Mutational analysis of a minibinder against a DeoR family transcriptional regulator

The target is a DeoR family transcriptional regulator from Chlorobium limicola.

Target sequence: MAHQPAASGTPERTAREAILAEINTSGSISTKICVQRLGIPSATAKRQIAELVTAGLLEKEGAGRSTIYRFVSPDAN

Starting binder sequence: DKKKKLKRKIQIAFQIIDIIISKDAEKSERARKLKNKLEDIDDKVDKTDSSKKKGLDDLERQLNELFSEILELLDEYIAEKKKKKKD

Predicted complex (target, then binder):
């Protein structure tokens, strides 16, 4: 597969954009949602989410099977 | 509706920019410049009637260019966070 219309850069950027869009629409995301709804491989989803959490864009909520991730709230005005 | 799609993408872009401004003083000036451009596009989208397809298509092109710049800044920010010792 040489090219895809939705991939304007690397597969990692495409997955990141899809993850961010899903969080914006649904309020949160999980690795299960990445796989099941977005078609993102599990290893890629885990890596992308971990990078976003480490960077401070996402925060982890819950534990185990209930783990979800949300955008970190910027400081209030 | 193209106007609604543009507004959703603008919302995502603001979320990214505001986090970078709050957490990275070195990128704050670049992020604020991008935010100013995004606010300009957001205002123009709001003022454009949903029936004005050519106007919304032009704004979509501008937003897509700006969004690419925002994602580049985000990529740099993430890469720097992965390298540092003081998380």

Every structure described here, and every gain, loss or absence of change, is a computational estimate rather than a measurement.

The first variant of the binder carries tyrosine in place of Arg8, tyrosine in place of Gln15 and serine in place of Lys23, all in helix 1. The modelled interaction is essentially unchanged. Gln15 rests against target Phe71, whereas Tyr15 also contacts target Leu57 and hydrogen bonds to the backbone of target Leu57 and Val72. Ser23 loses the contact with target Gly56, and position 8 only grazes target Asn24 in either form. Gains and losses may offset one another, and the starting sequence remains the working design.

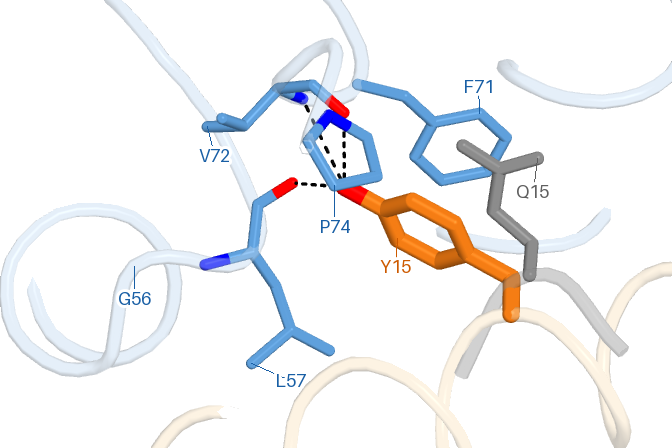
Tyrosine in place of binder Gln15, with the old side chain in gray, the new one in orange and target residues, including Leu57, Phe71 and Val72, in blue. Here and below, any dashes link polar atoms that lie close in one sampled model; only those that persist from model to model count as bonds in the text.

Threonine in place of Gln11, in binder helix 1, is computed to be neutral. Both polar side chains make only glancing contact with target Asn24, so the exchange alters little at the interface. The working design keeps Gln11.

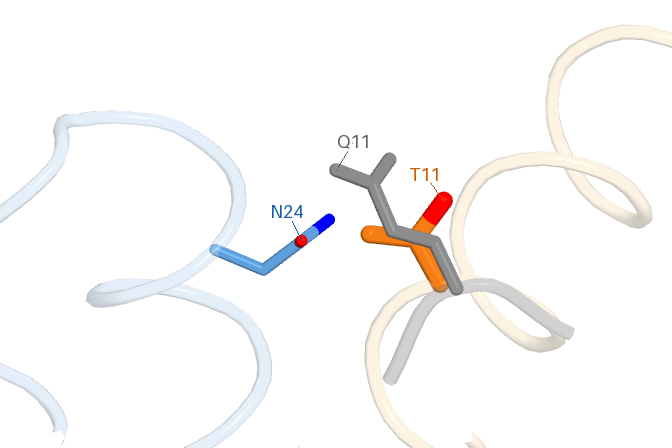
Threonine in place of binder Gln11, shown with target Asn24.

With arginine in place of binder Lys23, the modelled interaction stays about the same. The lysine lies against target Gly56, while the arginine instead hydrogen bonds to the backbone of target Ala55. The positive charge is preserved, and one contact is apparently traded for another of similar value. The mutation is not retained.

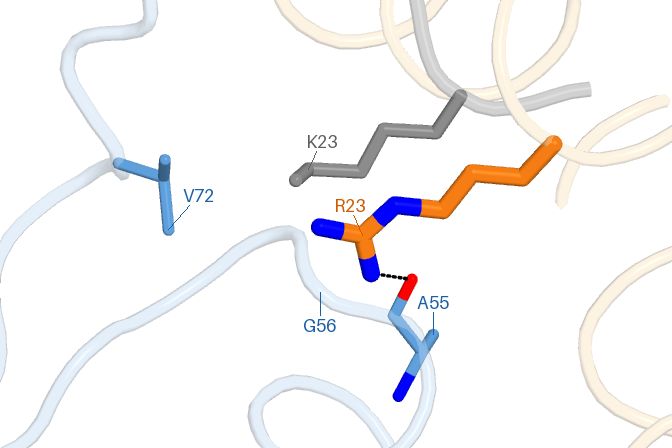
Arginine in place of binder Lys23, shown with target Ala55, Gly56 and Val72.

The next variant combines tyrosine in place of Gln15 with two mutations in binder helix 3, phenylalanine in place of Leu71 and aspartate in place of Glu72. The modelled interaction gets much stronger. Tyr15 again lies against target Leu57 and Phe71 and bonds to the backbone of target Leu57 and Val72. The binder's new Phe71 keeps the leucine's contacts with target Arg13 and Glu17 and adds target Arg16. Asp72 forms a salt bridge with target Arg13, which the glutamate only brushes, and binder Lys9 pairs with target Glu17. The gain cannot be assigned to any one mutation, and all three enter the working design.

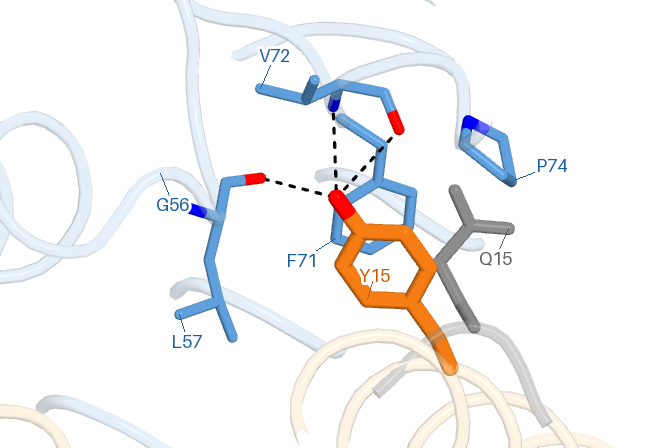
Tyrosine in place of binder Gln15, shown with target Gly56, Leu57, Phe71 and Val72.

Tyrosine in place of Ile16, in binder helix 1, is computed to be strongly unfavorable. The isoleucine sits just within reach of target Leu20 and Leu57. The variant cannot be placed reliably on the target, so its contacts are unknown, although a bulky ring could plausibly crowd the interface or disturb the binder's own helices. Ile16 stays.

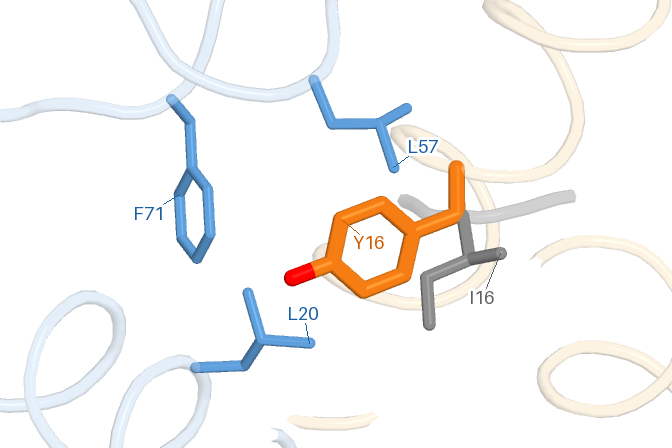
Tyrosine in place of binder Ile16, shown with target Leu20, Leu57 and Phe71.

Arginine in place of Lys82, in binder helix 3, leaves the modelled interaction much as it is. Either residue forms a salt bridge with target Glu51, suggesting that the two cations serve equally well. New contacts of binder Phe71 with target Leu20 and binder Ile78 with target Arg16 bring no evident benefit, and Lys82 is kept.

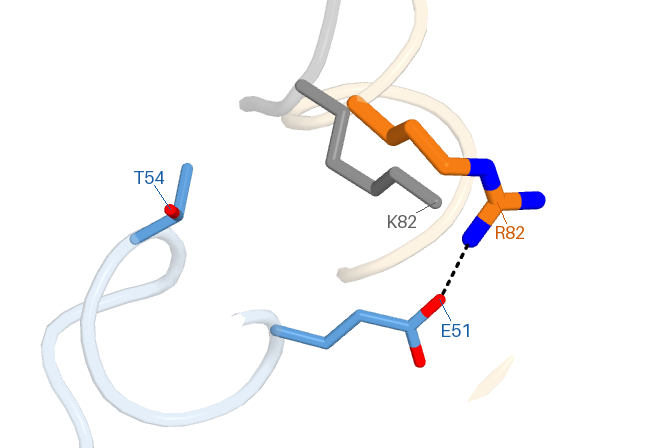
Arginine in place of binder Lys82, shown with target Glu51 and Thr54.

A variant of binder helix 3 with glutamate in place of Phe67, serine in place of Asp75 and phenylalanine in place of Tyr77 is computed to be neutral. Position 67 gives up its contact with target Glu17. Ser75 offers a hydrogen bond to target Arg16 where the aspartate makes salt bridges with target Arg13 and Arg16. Phe77 still rests on target Ala55 but lacks the hydroxyl that bonds to its backbone, and binder Lys9 loses its salt bridge. Added packing by binder Phe71 and Ile78 may compensate for these polar losses. The working design is unchanged.

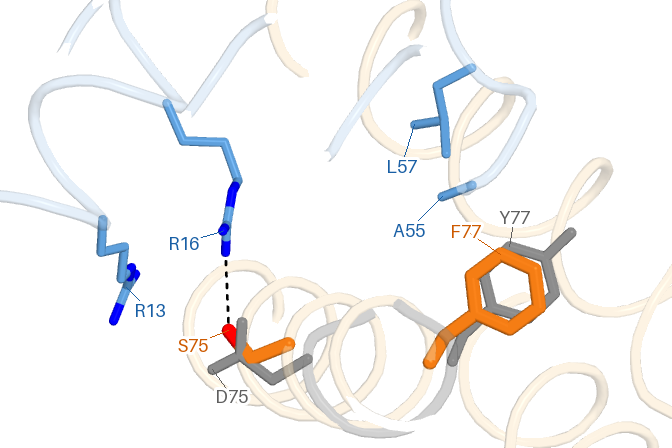
Phenylalanine in place of binder Tyr77 and serine in place of binder Asp75, shown with target Arg13, Arg16, Ala55 and Leu57.

When the binder has leucine in place of Tyr15 and tyrosine in place of Lys81, the modelled interaction gets much weaker. Leu15 still meets target Phe71, but the contact with target Leu57 and the hydrogen bonds to the target backbone disappear. In helix 3, position 81 shifts from target Ala55 to Thr54. Loss of the Tyr15 ring and hydroxyl is a plausible cause, though the two mutations are not separated. Neither is carried forward.

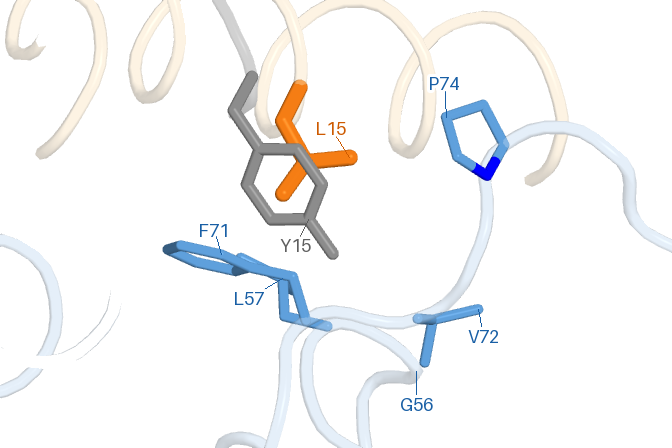
Leucine in place of binder Tyr15, shown with target Leu57, Phe71 and Val72.

Isoleucine in place of binder Phe71 is computed to be highly unfavorable. The phenyl ring spans target Arg13, Arg16 and Glu17, whereas isoleucine reaches only Arg13. These charged residues have hydrocarbon stems, which a broad, flat ring probably covers better than a compact, branched side chain. The working design retains phenylalanine.

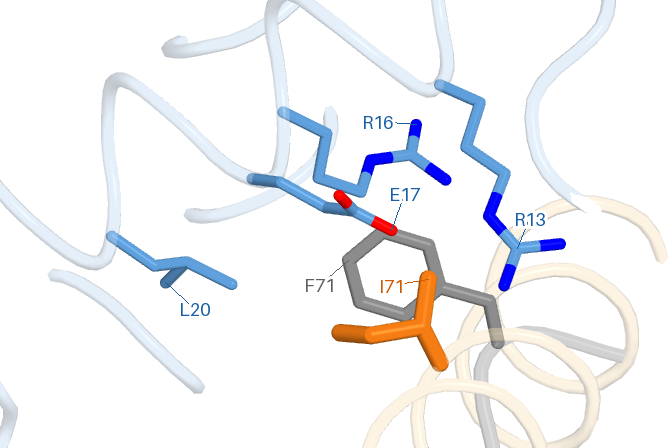
Isoleucine in place of binder Phe71, shown with target Arg13, Arg16, Glu17 and Leu20.

With valine in place of Ile19, in binder helix 1, the modelled interaction gets stronger. Valine preserves the contact with target Leu57, and binder Ile16, one helical turn away, now settles against the same leucine. Shortening the side chain by one carbon may let the helix sit more snugly on this target loop. Val19 joins the working design.

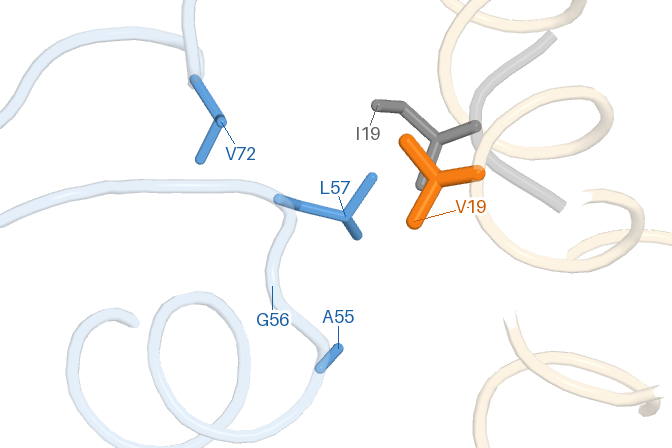
Valine in place of binder Ile19, shown with target Ala55, Gly56, Leu57 and Val72.

A binder with lysine in place of Gln11, methionine in place of Asp72 and aspartate in place of Tyr77 has a much weaker modelled interaction. In the working design, Gln11 now hydrogen bonds to target Asn24, Asp72 pairs with target Arg13, and Tyr77 leans on target Ala55. Each of these dwindles to a marginal contact. Methionine cannot form a salt bridge, and aspartate is a poor partner for a nonpolar alanine, but the share of each mutation is unresolved. None is adopted.

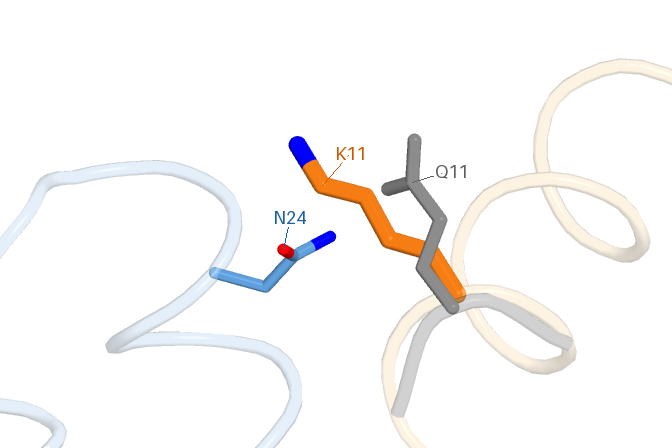
Lysine in place of binder Gln11, shown with target Asn24.

The binder next receives lysine in place of Arg8, aspartate in place of Tyr15 and tyrosine in place of Phe71, a combination computed to be strongly unfavorable. Asp15 touches target Phe71 but loses the backbone hydrogen bonds and the contact with target Leu57. Binder Tyr71 keeps target Glu17 and Leu20 while releasing target Arg13 and Arg16. Lys8 gains a backbone hydrogen bond with target Asn24, but binder Gln11 and Lys9 lose their polar links. Losses on both helices probably contribute, and the variant is set aside.

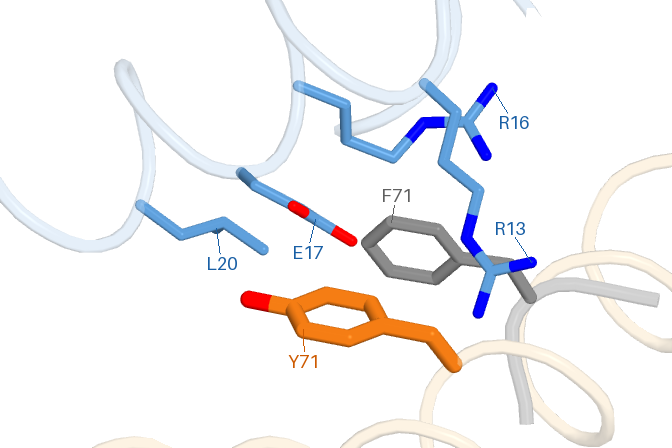
Tyrosine in place of binder Phe71, shown with target Arg13, Arg16, Glu17 and Leu20.

With phenylalanine in place of Leu74, in binder helix 3, the modelled interaction gets far weaker. Leucine contacts target Arg16 and Leu57, and the ring keeps both while adding target Leu52 and Ala55. Binder Ile16, however, parts from target Leu57. The larger side chain may act as a wedge, touching more of the target while spoiling the fit nearby. Leu74 is kept.

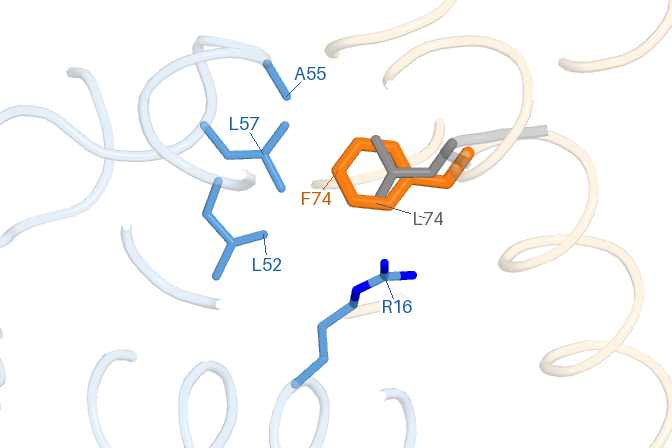
Phenylalanine in place of binder Leu74, shown with target Arg16, Leu52, Ala55 and Leu57.

Tyrosine in place of Leu74, valine in place of Tyr77 and asparagine in place of Ile78 are together computed to be very unfavorable. The original binder residues jointly cover target Arg16, Glu51, Ala55 and Leu57. The variant yields no trustworthy arrangement of the complex, so new contacts cannot explain the result. It is consistent with poor tolerance of a ring at position 74, although the other mutations may also matter. The working design stands.

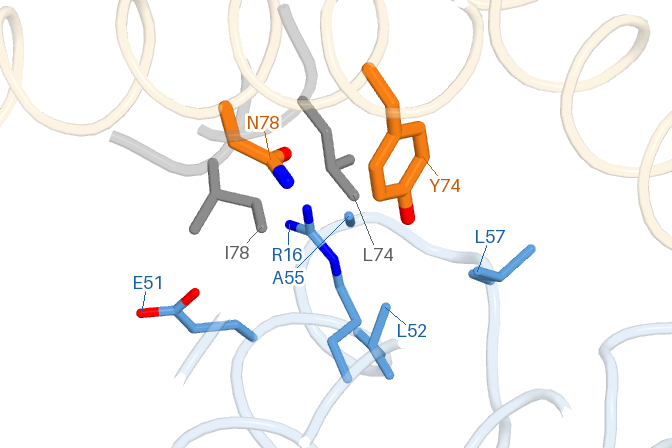
Tyrosine in place of binder Leu74 and asparagine in place of binder Ile78, shown with target Arg16, Glu51, Leu52, Ala55 and Leu57.

When the binder carries serine in place of Asp1 and phenylalanine in place of Tyr77, the modelled interaction gets stronger. Position 1, in the terminal loop, has no persistent target contact in either form, and both rings at position 77 rest on target Ala55. Binder Lys81 gains a contact with target Thr54, but the contacts offer little further explanation. Phe77 also appears in an earlier, neutral combination, and its own effect is not isolated. Both mutations enter the working design.

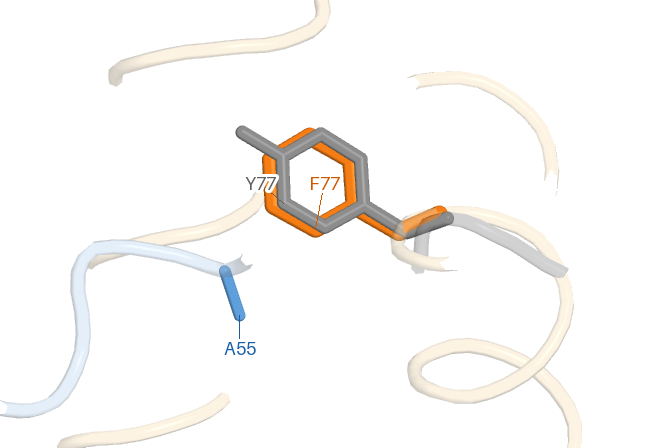
Phenylalanine in place of binder Tyr77, shown with target Ala55.

Leucine in place of Ile78, in binder helix 3, is computed to be strongly unfavorable. Isoleucine lies against target Glu51 and Ala55, while leucine turns toward target Arg16 and Leu52. Binder Ile16 loses target Leu57, and binder Lys81 moves from target Thr54 to Ala55. Because the two side chains are isomers, the penalty probably reflects the position of the branch and the resulting change in fit. Ile78 stays.

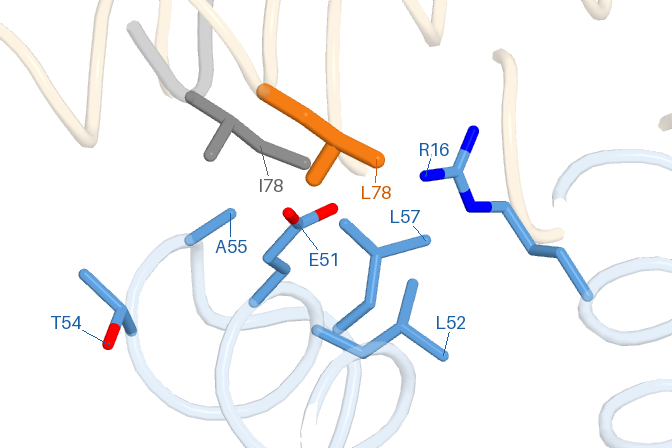
Leucine in place of binder Ile78, shown with target Arg16, Glu51, Leu52 and Ala55.

Glycine in place of Ser68, in binder helix 3, makes no appreciable difference to the modelled interaction. Serine only skims target Arg13, and glycine is similarly peripheral to target Ala7 and Arg13, so there appears to be little to lose here. The working design keeps serine.

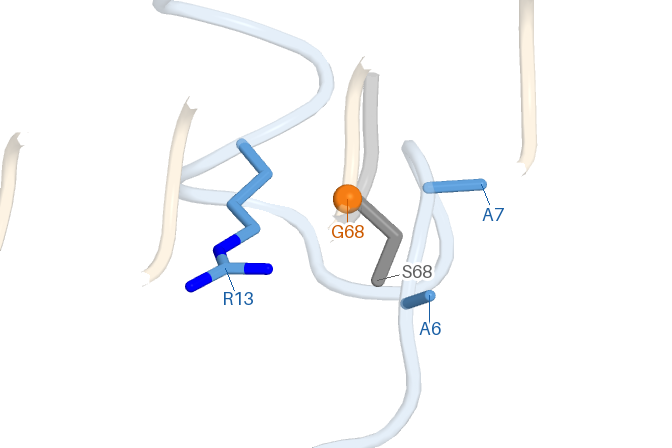
Glycine in place of binder Ser68, shown with target Ala6, Ala7 and Arg13.

With tyrosine in place of binder Phe71 as the sole mutation, the modelled interaction gets much weaker. Both rings contact target Arg13, Arg16, Glu17 and Leu20, so their immediate partners do not explain the difference. Among several shifts elsewhere, binder Lys9 loses its salt bridge with target Glu17 and binder Leu74 leaves target Arg16, as in the earlier variant containing Tyr71. The added hydroxyl may disturb these neighboring side chains or be costly to shield from water. Phenylalanine is retained.

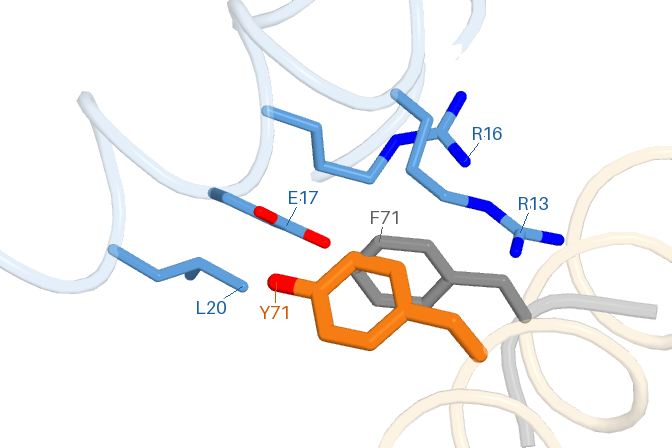
Tyrosine in place of binder Phe71, shown with target Arg13, Arg16, Glu17 and Leu20.

A binder variant with arginine in place of Lys23, alanine in place of Asp75 and leucine in place of Ile78 is computed to be highly unfavorable. Arg23 makes fuller contact with target Gly56. Ala75 removes a negative charge near target Glu51, but also the salt bridges with target Arg13 and Arg16. Leu78 again turns toward target Arg16 and Leu52. Since that mutation carries a large penalty alone, it could account for the result, leaving the effect of Ala75 uncertain. None of the three is kept.

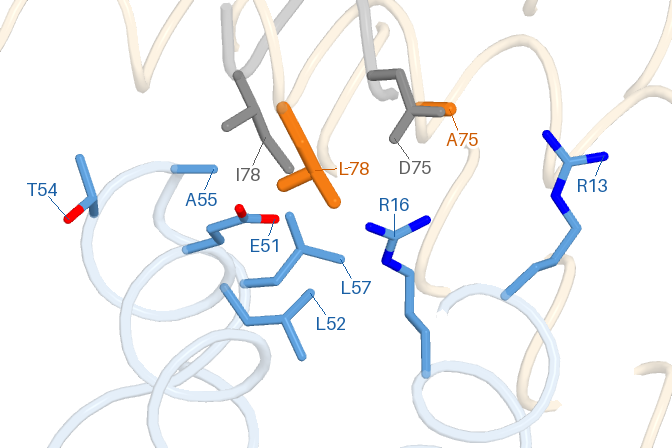
Leucine in place of binder Ile78 and alanine in place of binder Asp75, shown with target Arg13, Arg16, Glu51 and Leu52.

The best design overall differs from the start by Ser1, Tyr15, Val19, Phe71, Asp72 and Phe77. Its modelled interaction is much stronger than that of the starting binder, and its interface is predicted with confidence.

Final binder sequence: SKKKKLKRKIQIAFYIIDVIISKDAEKSERARKLKNKLEDIDDKVDKTDSSKKKGLDDLERQLNELFSEIFDLLDEFIAEKKKKKKD

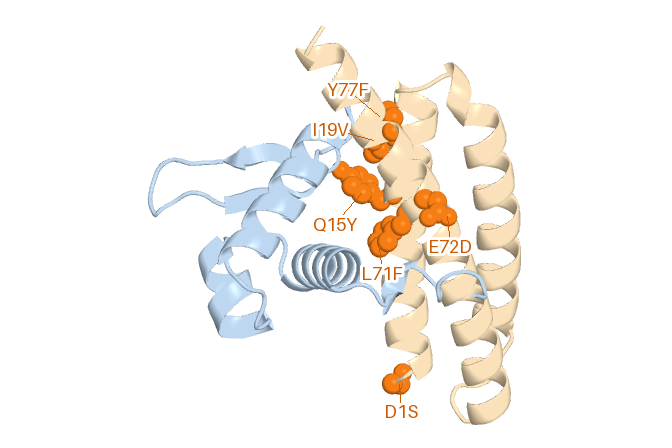
The whole final complex, with the target in pale blue, the binder in pale orange and the side chains that differ from the start as orange spheres.

Against this target, the predictions favor two binder helices with closely fitted nonpolar side chains and polar contacts around them. On helix 1, the favored design has tyrosine at position 15, lying against target Leu57 and Phe71 and hydrogen bonding to the nearby backbone, although this position is only ever changed alongside others. Binder Ile12 covers target Leu20, Ala21 and Asn24, while binder Ile16 and a small valine at position 19 share target Leu57. On helix 3, the clearest preferences are phenylalanine at position 71 across target Arg13, Arg16, Glu17 and Leu20, leucine at 74 against target Arg16 and Leu57, and isoleucine at 78 against target Glu51 and Ala55. An aromatic ring at binder position 77 adds cover over that alanine.

Around this core, binder Asp72 and Asp75 complement the target arginines, binder Lys9 and Lys82 pair with target Glu17 and Glu51, and binder Gln11 bonds to target Asn24, though none of these links is shown to be essential alone. Binder positions 23, 68 and 82 tolerate the single mutations tried. The predictions argue against bulky rings at binder positions 16 and 74, isoleucine or tyrosine at 71 and leucine at 78, and less directly against leucine or aspartate at 15 and aspartate at 77. They favor matching side-chain shape to the target surface over adding bulk.